Tuning a minibinder against the putative bromoperoxidase BpoC

The target was BpoC, a putative non-heme bromoperoxidase from a Candidatus Lokiarchaeota archaeon, and the sequence used may represent just one domain of it. Its binding site was a largely hydrophobic surface formed by a strand, neighbouring helices and their loops.

Target sequence: MAEDYADLIRKTFNFPVNIMGTSTGGQIAQYLAADHPDVVKKLILISTAYRLSEEGAKIEKKAADYFKQAKYGKSMTAITDMVYSTRFLKAIVNPLILLFGRKFIGDVEYPNDFLNEIQGDREMNFINRLKDIKASTLVLSGAQDIGYTAEDVKKTAEGIPNAQLKLYENYGHNLFMRNRKEVIIDMLDFLSG

Starting binder, 63 residues: MTLYPRLQSEGGANIVVYLIDKEHPETFGDIDGEDAVEIEIEDIDPDDPDYELIVVIDPFYRR

Co-folded model of the target and the binder:
Amino acid sequence: MAEDYADLIRKTFNFPVNIMGTSTGGQIAQYLAADHPDVVKKLILISTAYRLSEEGAKIEKKAADYFKQAKYGKSMTAITDMVYSTRFLKAIVNPLILLFGRKFIGDVEYPNDFLNEIQGDREMNFINRLKDIKASTLVLSGAQDIGYTAEDVKKTAEGIPNAQLKLYENYGHNLFMRNRKEVIIDMLDFLSG
Amino acid sequence: MTLYPRLQSEGGANIVVYLIDKEHPETFGDIDGEDAVEIEIEDIDPDDPDYELIVVIDPFYRR
Repeated sequence: MAEDYADLIRKTFNFPVNIMGTSTGGQIAQYLAADHPDVVKKLILISTAYRLSEEGAKIEKKAADYFKQAKYGKSMTAITDMVYSTRFLKAIVNPLILLFGRKFIGDVEYPNDFLNEIQGDREMNFINRLKDIKASTLVLSGAQDIGYTAEDVKKTAEGIPNAQLKLYENYGHNLFMRNRKEVIIDMLDFLSG
Repeated sequence: MTLYPRLQSEGGANIVVYLIDKEHPETFGDIDGEDAVEIEIEDIDPDDPDYELIVVIDPFYRR
């Protein structure tokens, strides 16, 4: 996975470039930055960590299982009923919506291939590779995030040699969608430094 | 202004390229805004001092 991203970046840009990843994209961004430090100038990790919590993995698995059955209402309800707020639904569902695109109820020929790929990301534990991330890194996360917990986010920033961390006390997994202006300002301050 | 090309490799790697407008950072990612402009990757000037180029990893995009 990370090799394909590195190849795409090397073909497309005068590398290194600034890289951002959120949630699952942030886990991939960690692999990219550790395995291919030559393509990453500065790294921004939002609402992500070196692992997904056990609670987050259970919620995502439950929602994914309903999604595989084309029970999209139950998939959303499982997330909403089991999660702190309805806005967490957007943070979890948006990646799934983007993955399936015009994913629609009905004729999905190979739904399991995407869900298995997402399950692999839920099994990630990157704690021993964080030291290989050489890029100057900014880690931004909501302190109330149950999928990427404040504890795991702190460990992520602590494991990366050149990292800054900001925890937003009143936000969860949907930090970027809910606190957009402040997050963008913090990103630009970091990128300019 | 939001300038946004999206790129995908044959291996399924998927990125979105944004130019963050330093004077109007609030427009970042707002592709529905009045100032949003879709551009070709070839037209990006990565050295334009008015913008910060950022590559966003978006693993869930498919063709």

Every structure here was computed, and every verdict on binding came from those predictions, with nothing measured.

In the starting model, the binder's fourth strand paired with the target's strand, with binder V55 and I57 making backbone hydrogen bonds at target N18 and M20. The binder's first two strands lay against the target helix bearing Y5, L8 and T12, while binder F28 reached from a loop to target M20, F176, I184 and M187. Each mutant was made from and compared with the reference, the best design up to that point. Mutations always refer to the binder.

1. With I54Y, F60Q and Y61W, the modelled interaction got weaker. On the pairing strand, I54 had rested against target N18 and M20. In the following loop, F60 had touched target T24 and I118, and Y61 had no consistent partner. The mutant could not be placed reliably, so its contacts were unknown. Tyrosine may have been too bulky at 54, but any of the mutations could have contributed.

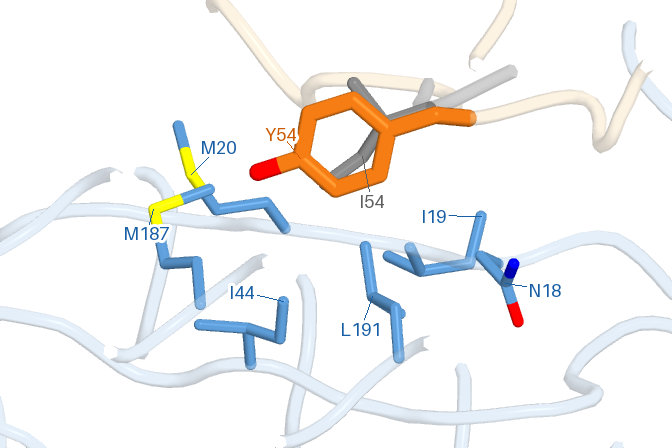
Binder I54Y near target N18, M20 and M187, with the old side chain gray, the new one orange and target residues blue. In every panel, a dashed line is a polar contact in that particular model; the text follows the consensus of the predictions, so the two can differ.

2. L7V, Q8L and P59L left predicted binding about the same. On the first strand, the shorter V7 lost leucine's contacts with target L8 and T12, while the new leucine at 8 picked up T12. Loop residue L59 kept target T24 but traded G25 and I28 for E117. Gains and losses may have cancelled, and the starting design remained the reference.

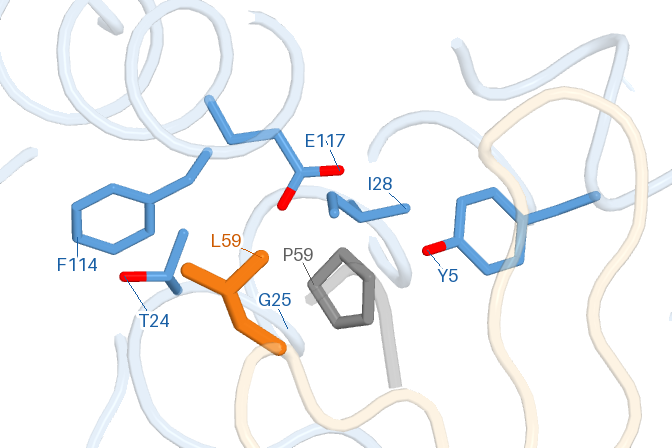
Binder P59L beside target T24, G25, I28 and E117.

3. The mutant carrying E26K, P59G and F60Q was neither a better nor a poorer predicted binder. G59 and Q60 only grazed the target, and the pose shifted, costing binder F28 its contacts with target M20, F176 and R180. In exchange, loop residue K26 reached target I185, binder Y61 met F114, and binder I57 added a backbone hydrogen bond to T22. These gains perhaps compensated, but the mutant was not kept.

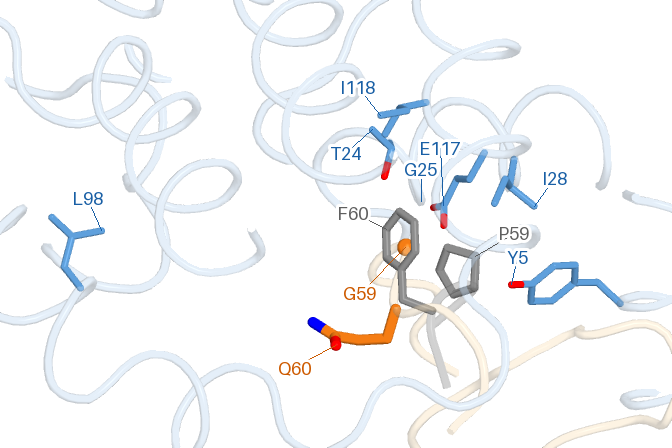
Binder P59G and F60Q with target T24, G25, I28, E117 and I118.

4. P25E, I54H and P59Q gave a design predicted to bind far more weakly. All three put polar groups where nonpolar ones had met the target: P25 at L188, I54 at N18 and M20, and P59 at T24, G25 and I28. Burying polar groups without partners is costly, a plausible explanation, though no trustworthy pose emerged to check it.

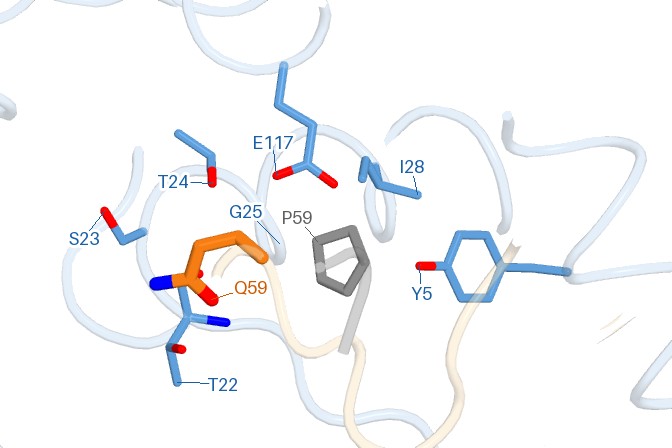
Binder P59Q among target T24, G25, I28 and E117.

5. After F28H, I54K and V55N, the binder was expected to be much weaker. F28 had filled the hydrophobic patch around target F176 and I184, I54 had covered M20, and V55 had nestled against F13, V17 and I19. Again the complex could not be modelled with confidence. Polar replacements probably suited these oily surfaces badly, and asparagine also favors strands less than valine does.

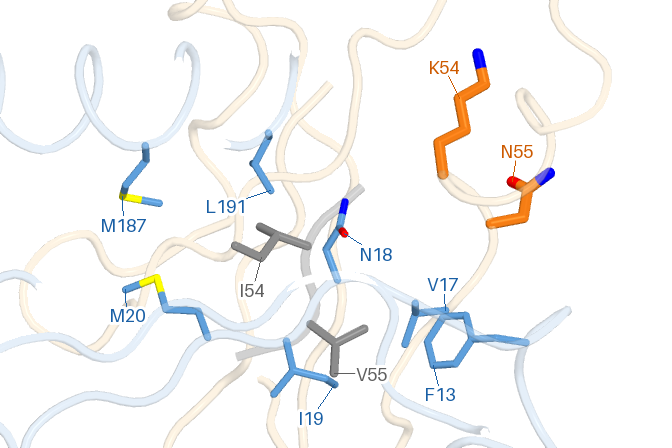
Binder V55N and I54K, laid onto the earlier design's pose, near target F13, V17, I19 and M20.

6. P5K, N14S and E52Q made the modelled interaction much stronger, and this mutant became the reference. The contacts did not explain why. Position 5 had no lasting target contact before or after, S14 kept the backbone hydrogen bond to target Y5, and Q52 lay against target L188 and L191 as glutamate had. Removing a charge beside those leucines might have helped, as might removing proline from the first strand, since it cannot donate a backbone hydrogen bond.

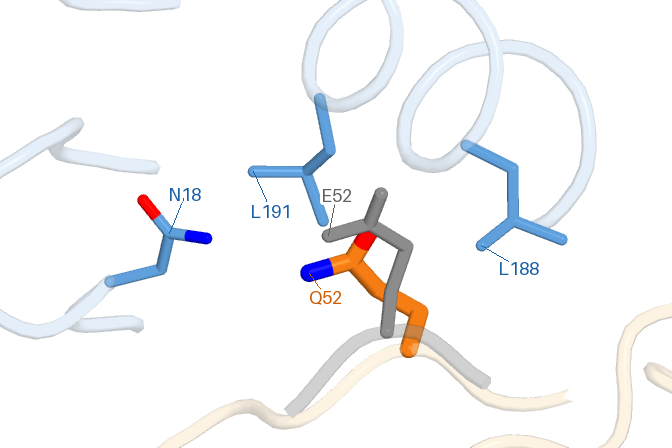
Binder E52Q next to target N18, L188 and L191.

7. Combining S14N, E40D and Q52E made no real difference to predicted binding. The restored N14 and E52 held the same contacts with target Y5, L188 and L191, and loop position 40 stayed clear of the target. Undoing two of the previous mutations at no apparent cost pointed to P5K as the source of that gain, although E40D kept this from being a clean test. The reference stood.

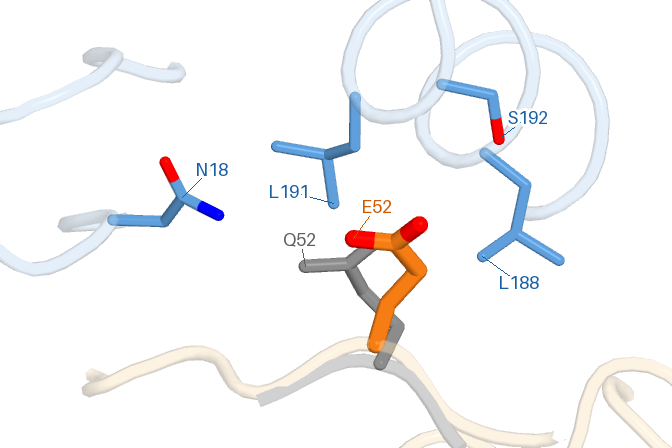
Binder Q52E alongside target N18, L188, L191 and S192.

8. L7W, S9Y and F60R produced a far poorer predicted binder. On the first strand, W7 touched target L8 in place of T12, and Y9 gained hydrogen bonds to target D7 and K11. R60 only brushed target E117, where phenylalanine had leaned on both D113 and E117, so the positive charge found no salt bridge with these acids. Lost packing or an overcrowded first strand may have outweighed the new hydrogen bonds.

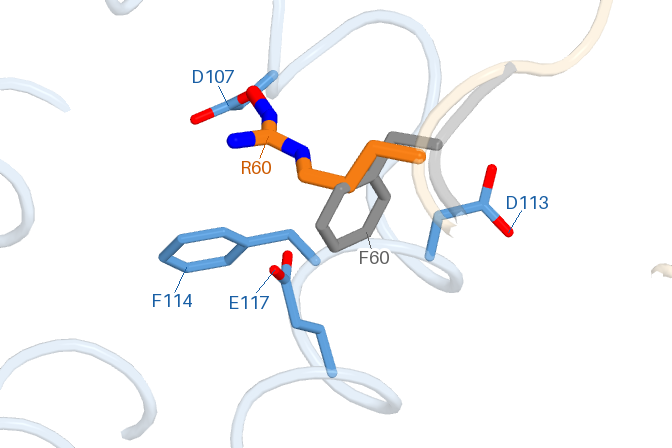
Binder F60R near target D107, D113, F114 and E117.

9. Predicted binding held roughly steady with I15L, E26D and L53F, which were not carried forward. On the second strand, L15 kept target Y5 and L8 and swapped F13 for I9, as might be expected of a similar hydrophobic residue. F53 gained contacts with target F13 and V17 and a backbone hydrogen bond to N18. D26 lost the backbone hydrogen bond to target R180, possibly offsetting that gain.

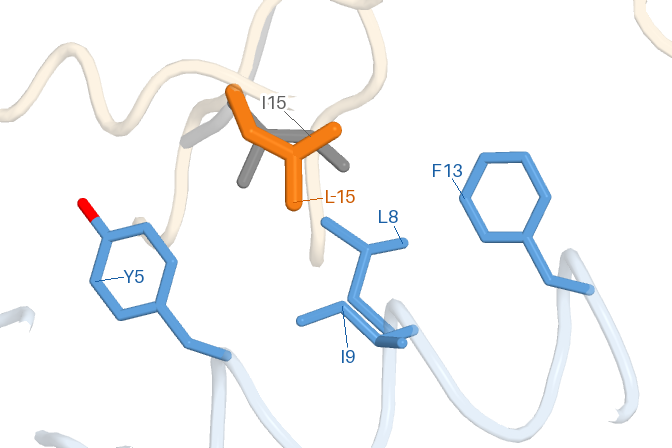
Binder I15L against target Y5, L8, I9 and F13.

10. The modelled interaction became much weaker with I15R, I54W and R62K. I15 had sat among target Y5, L8 and F13, an unpromising place for a charge, while R62 had hardly reached the target. No dependable pose was found. Tryptophan joined tyrosine, histidine and lysine as replacements for I54 that accompanied this failure. That suggested a need for a compact aliphatic residue against target M20, though position 54 was never changed alone.

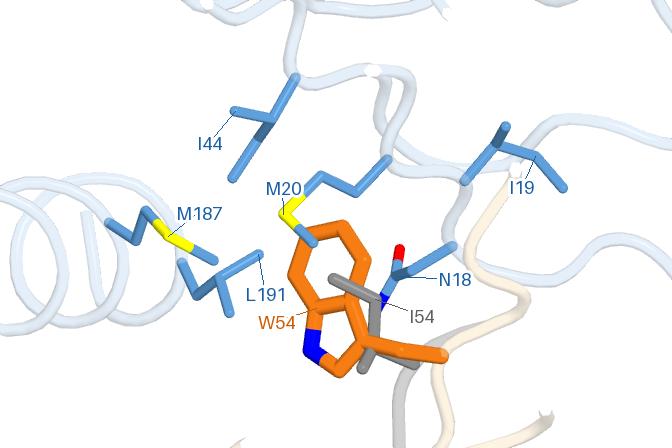
Binder I54W with target N18, M20, I44, M187 and L191.

11. With S9R, A13V and E26W, the design was expected to bind about as well as the reference, which stayed in place. R9 formed salt bridges with target D4 and D7, V13 kept alanine's contacts with D4 and Y5, and W26 spread over target K181, I184 and I185. However, binder S14 lost its hydrogen bond to Y5, and binder I15 and F60 each lost some packing, which may have erased any benefit.

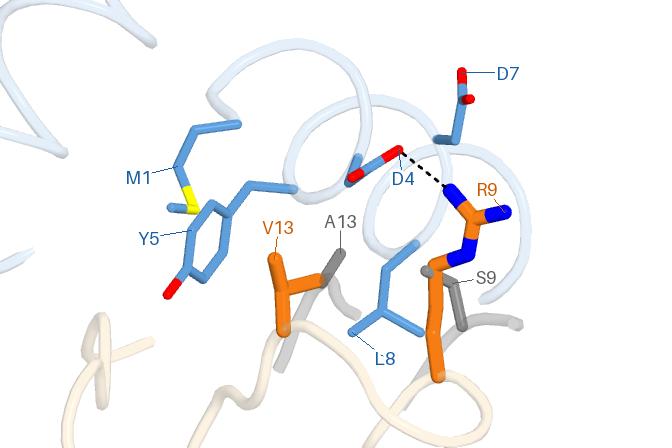
Binder A13V and S9R near target D4, Y5, D7 and L8.

12. A13R, P25A and R63Y yielded a poorer predicted binder. R13 reached target M1 and formed a salt bridge with E117, while terminal Y63 remained at the fringe. A25 made only glancing contact with target L188, where proline had packed. Binder S14 and E26 also lost their backbone hydrogen bonds to target Y5 and R180. The salt bridge apparently could not make up for the losses.

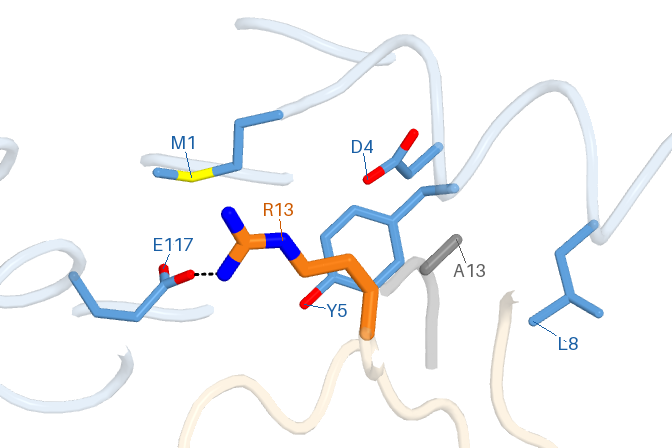
Binder A13R with target M1, D4, Y5 and E117.

13. The mutant with E10P, V16I and E34P was predicted to bind more tightly and became the new reference. None of these positions touched the target consistently, before or after, and the one contact gained was between binder R62 and target Y110. Prolines at 10 and 34 may have stiffened their loops, and isoleucine may have supported the second strand. Losing two negative charges could also have mattered, but these ideas remained untested.

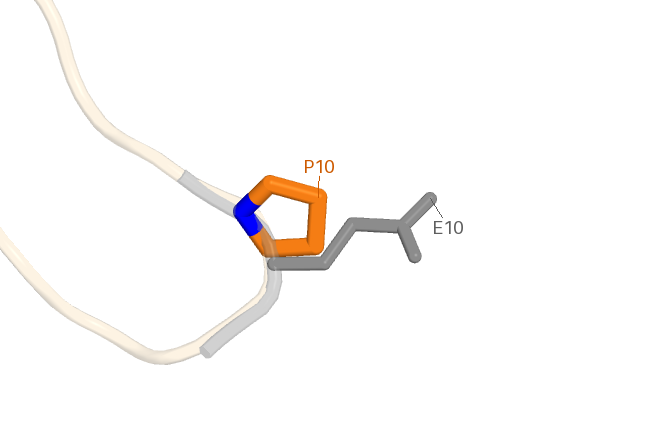
Binder E10P, with no target residue close enough to be drawn.

14. F28H, F60W and R63K weakened the modelled interaction. H28 retained only target I184, giving up M20, F176, M187 and the backbone hydrogen bond to R180. W60 kept target T24 and exchanged E117 for F114, K63 stayed peripheral, and binder R62 lost its hold on target Y110 and D113. The smaller, more polar histidine probably suited the hydrophobic patch less well, although the changes near the tail may have shared the blame.

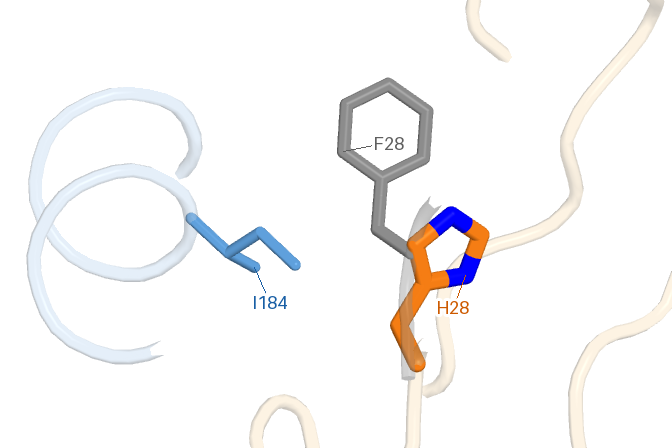
Binder F28H near target I184, with the old binder laid onto the new pose.

15. With G11N, S14D and V56A, the design was expected to be a weaker binder. Loop residue N11 made fuller contact with target D4, D14 kept the backbone hydrogen bond to Y5, and A56 still touched M20. However, binder S9 and A13 lost their hydrogen bonds to D4, and binder E26 lost its bond to target R180. Replacing glycine may have strained the turn, aspartate may have been repelled by nearby D4, and alanine offered M20 less surface.

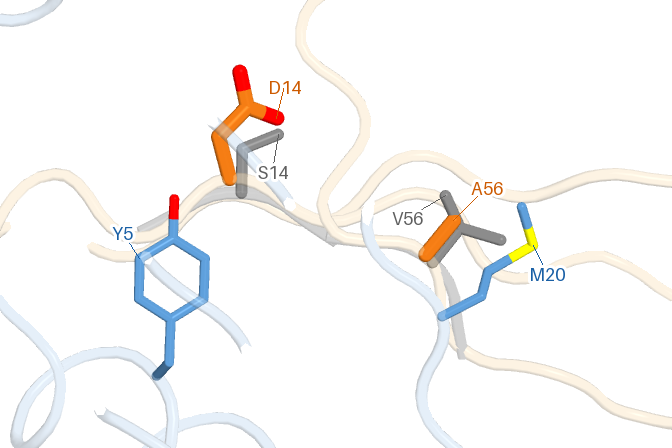
Binder S14D and V56A with target Y5 and M20.

The best design overall was mutant 13, which carried P5K, E10P, N14S, V16I, E34P and E52Q. It had a confidently modelled interface and was predicted to bind far more tightly than the starting design.

Final sequence: MTLYKRLQSPGGASIIVYLIDKEHPETFGDIDGPDAVEIEIEDIDPDDPDYQLIVVIDPFYRR

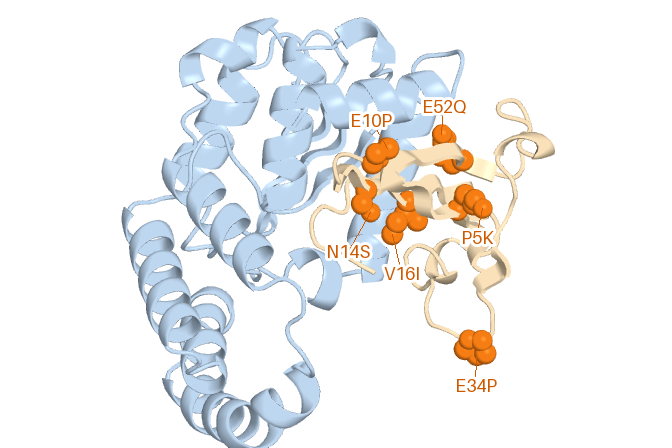
The whole final complex, with the target pale blue, the binder pale orange and side chains that differ from the start as orange spheres.

For this target, the predictions favored a binder strand paired with target N18 and M20 and lined with compact hydrophobic side chains: binder I54, V55, V56 and I57. Around it, they favored phenylalanine at binder 28 for the patch at target F176 and I184, isoleucine or leucine at 15 against target Y5 and L8, and proline at 25 against target L188. At the edges, binder S9, A13 and S14 hydrogen-bonded to target D4 and Y5, and binder R62 paired with target D113. Binder positions 59 and 60 accepted some variation.

The predictions argued against bulky or polar residues at binder 54, and against polar ones at 15, 28 and 55, with the caution that mutations always came in groups. Extra salt bridges and hydrogen bonds at the rim did not guarantee a gain. Both predicted improvements left the hydrophobic core intact and included changes away from the interface, so the binder's own strands and loops deserved as much attention as its contacts.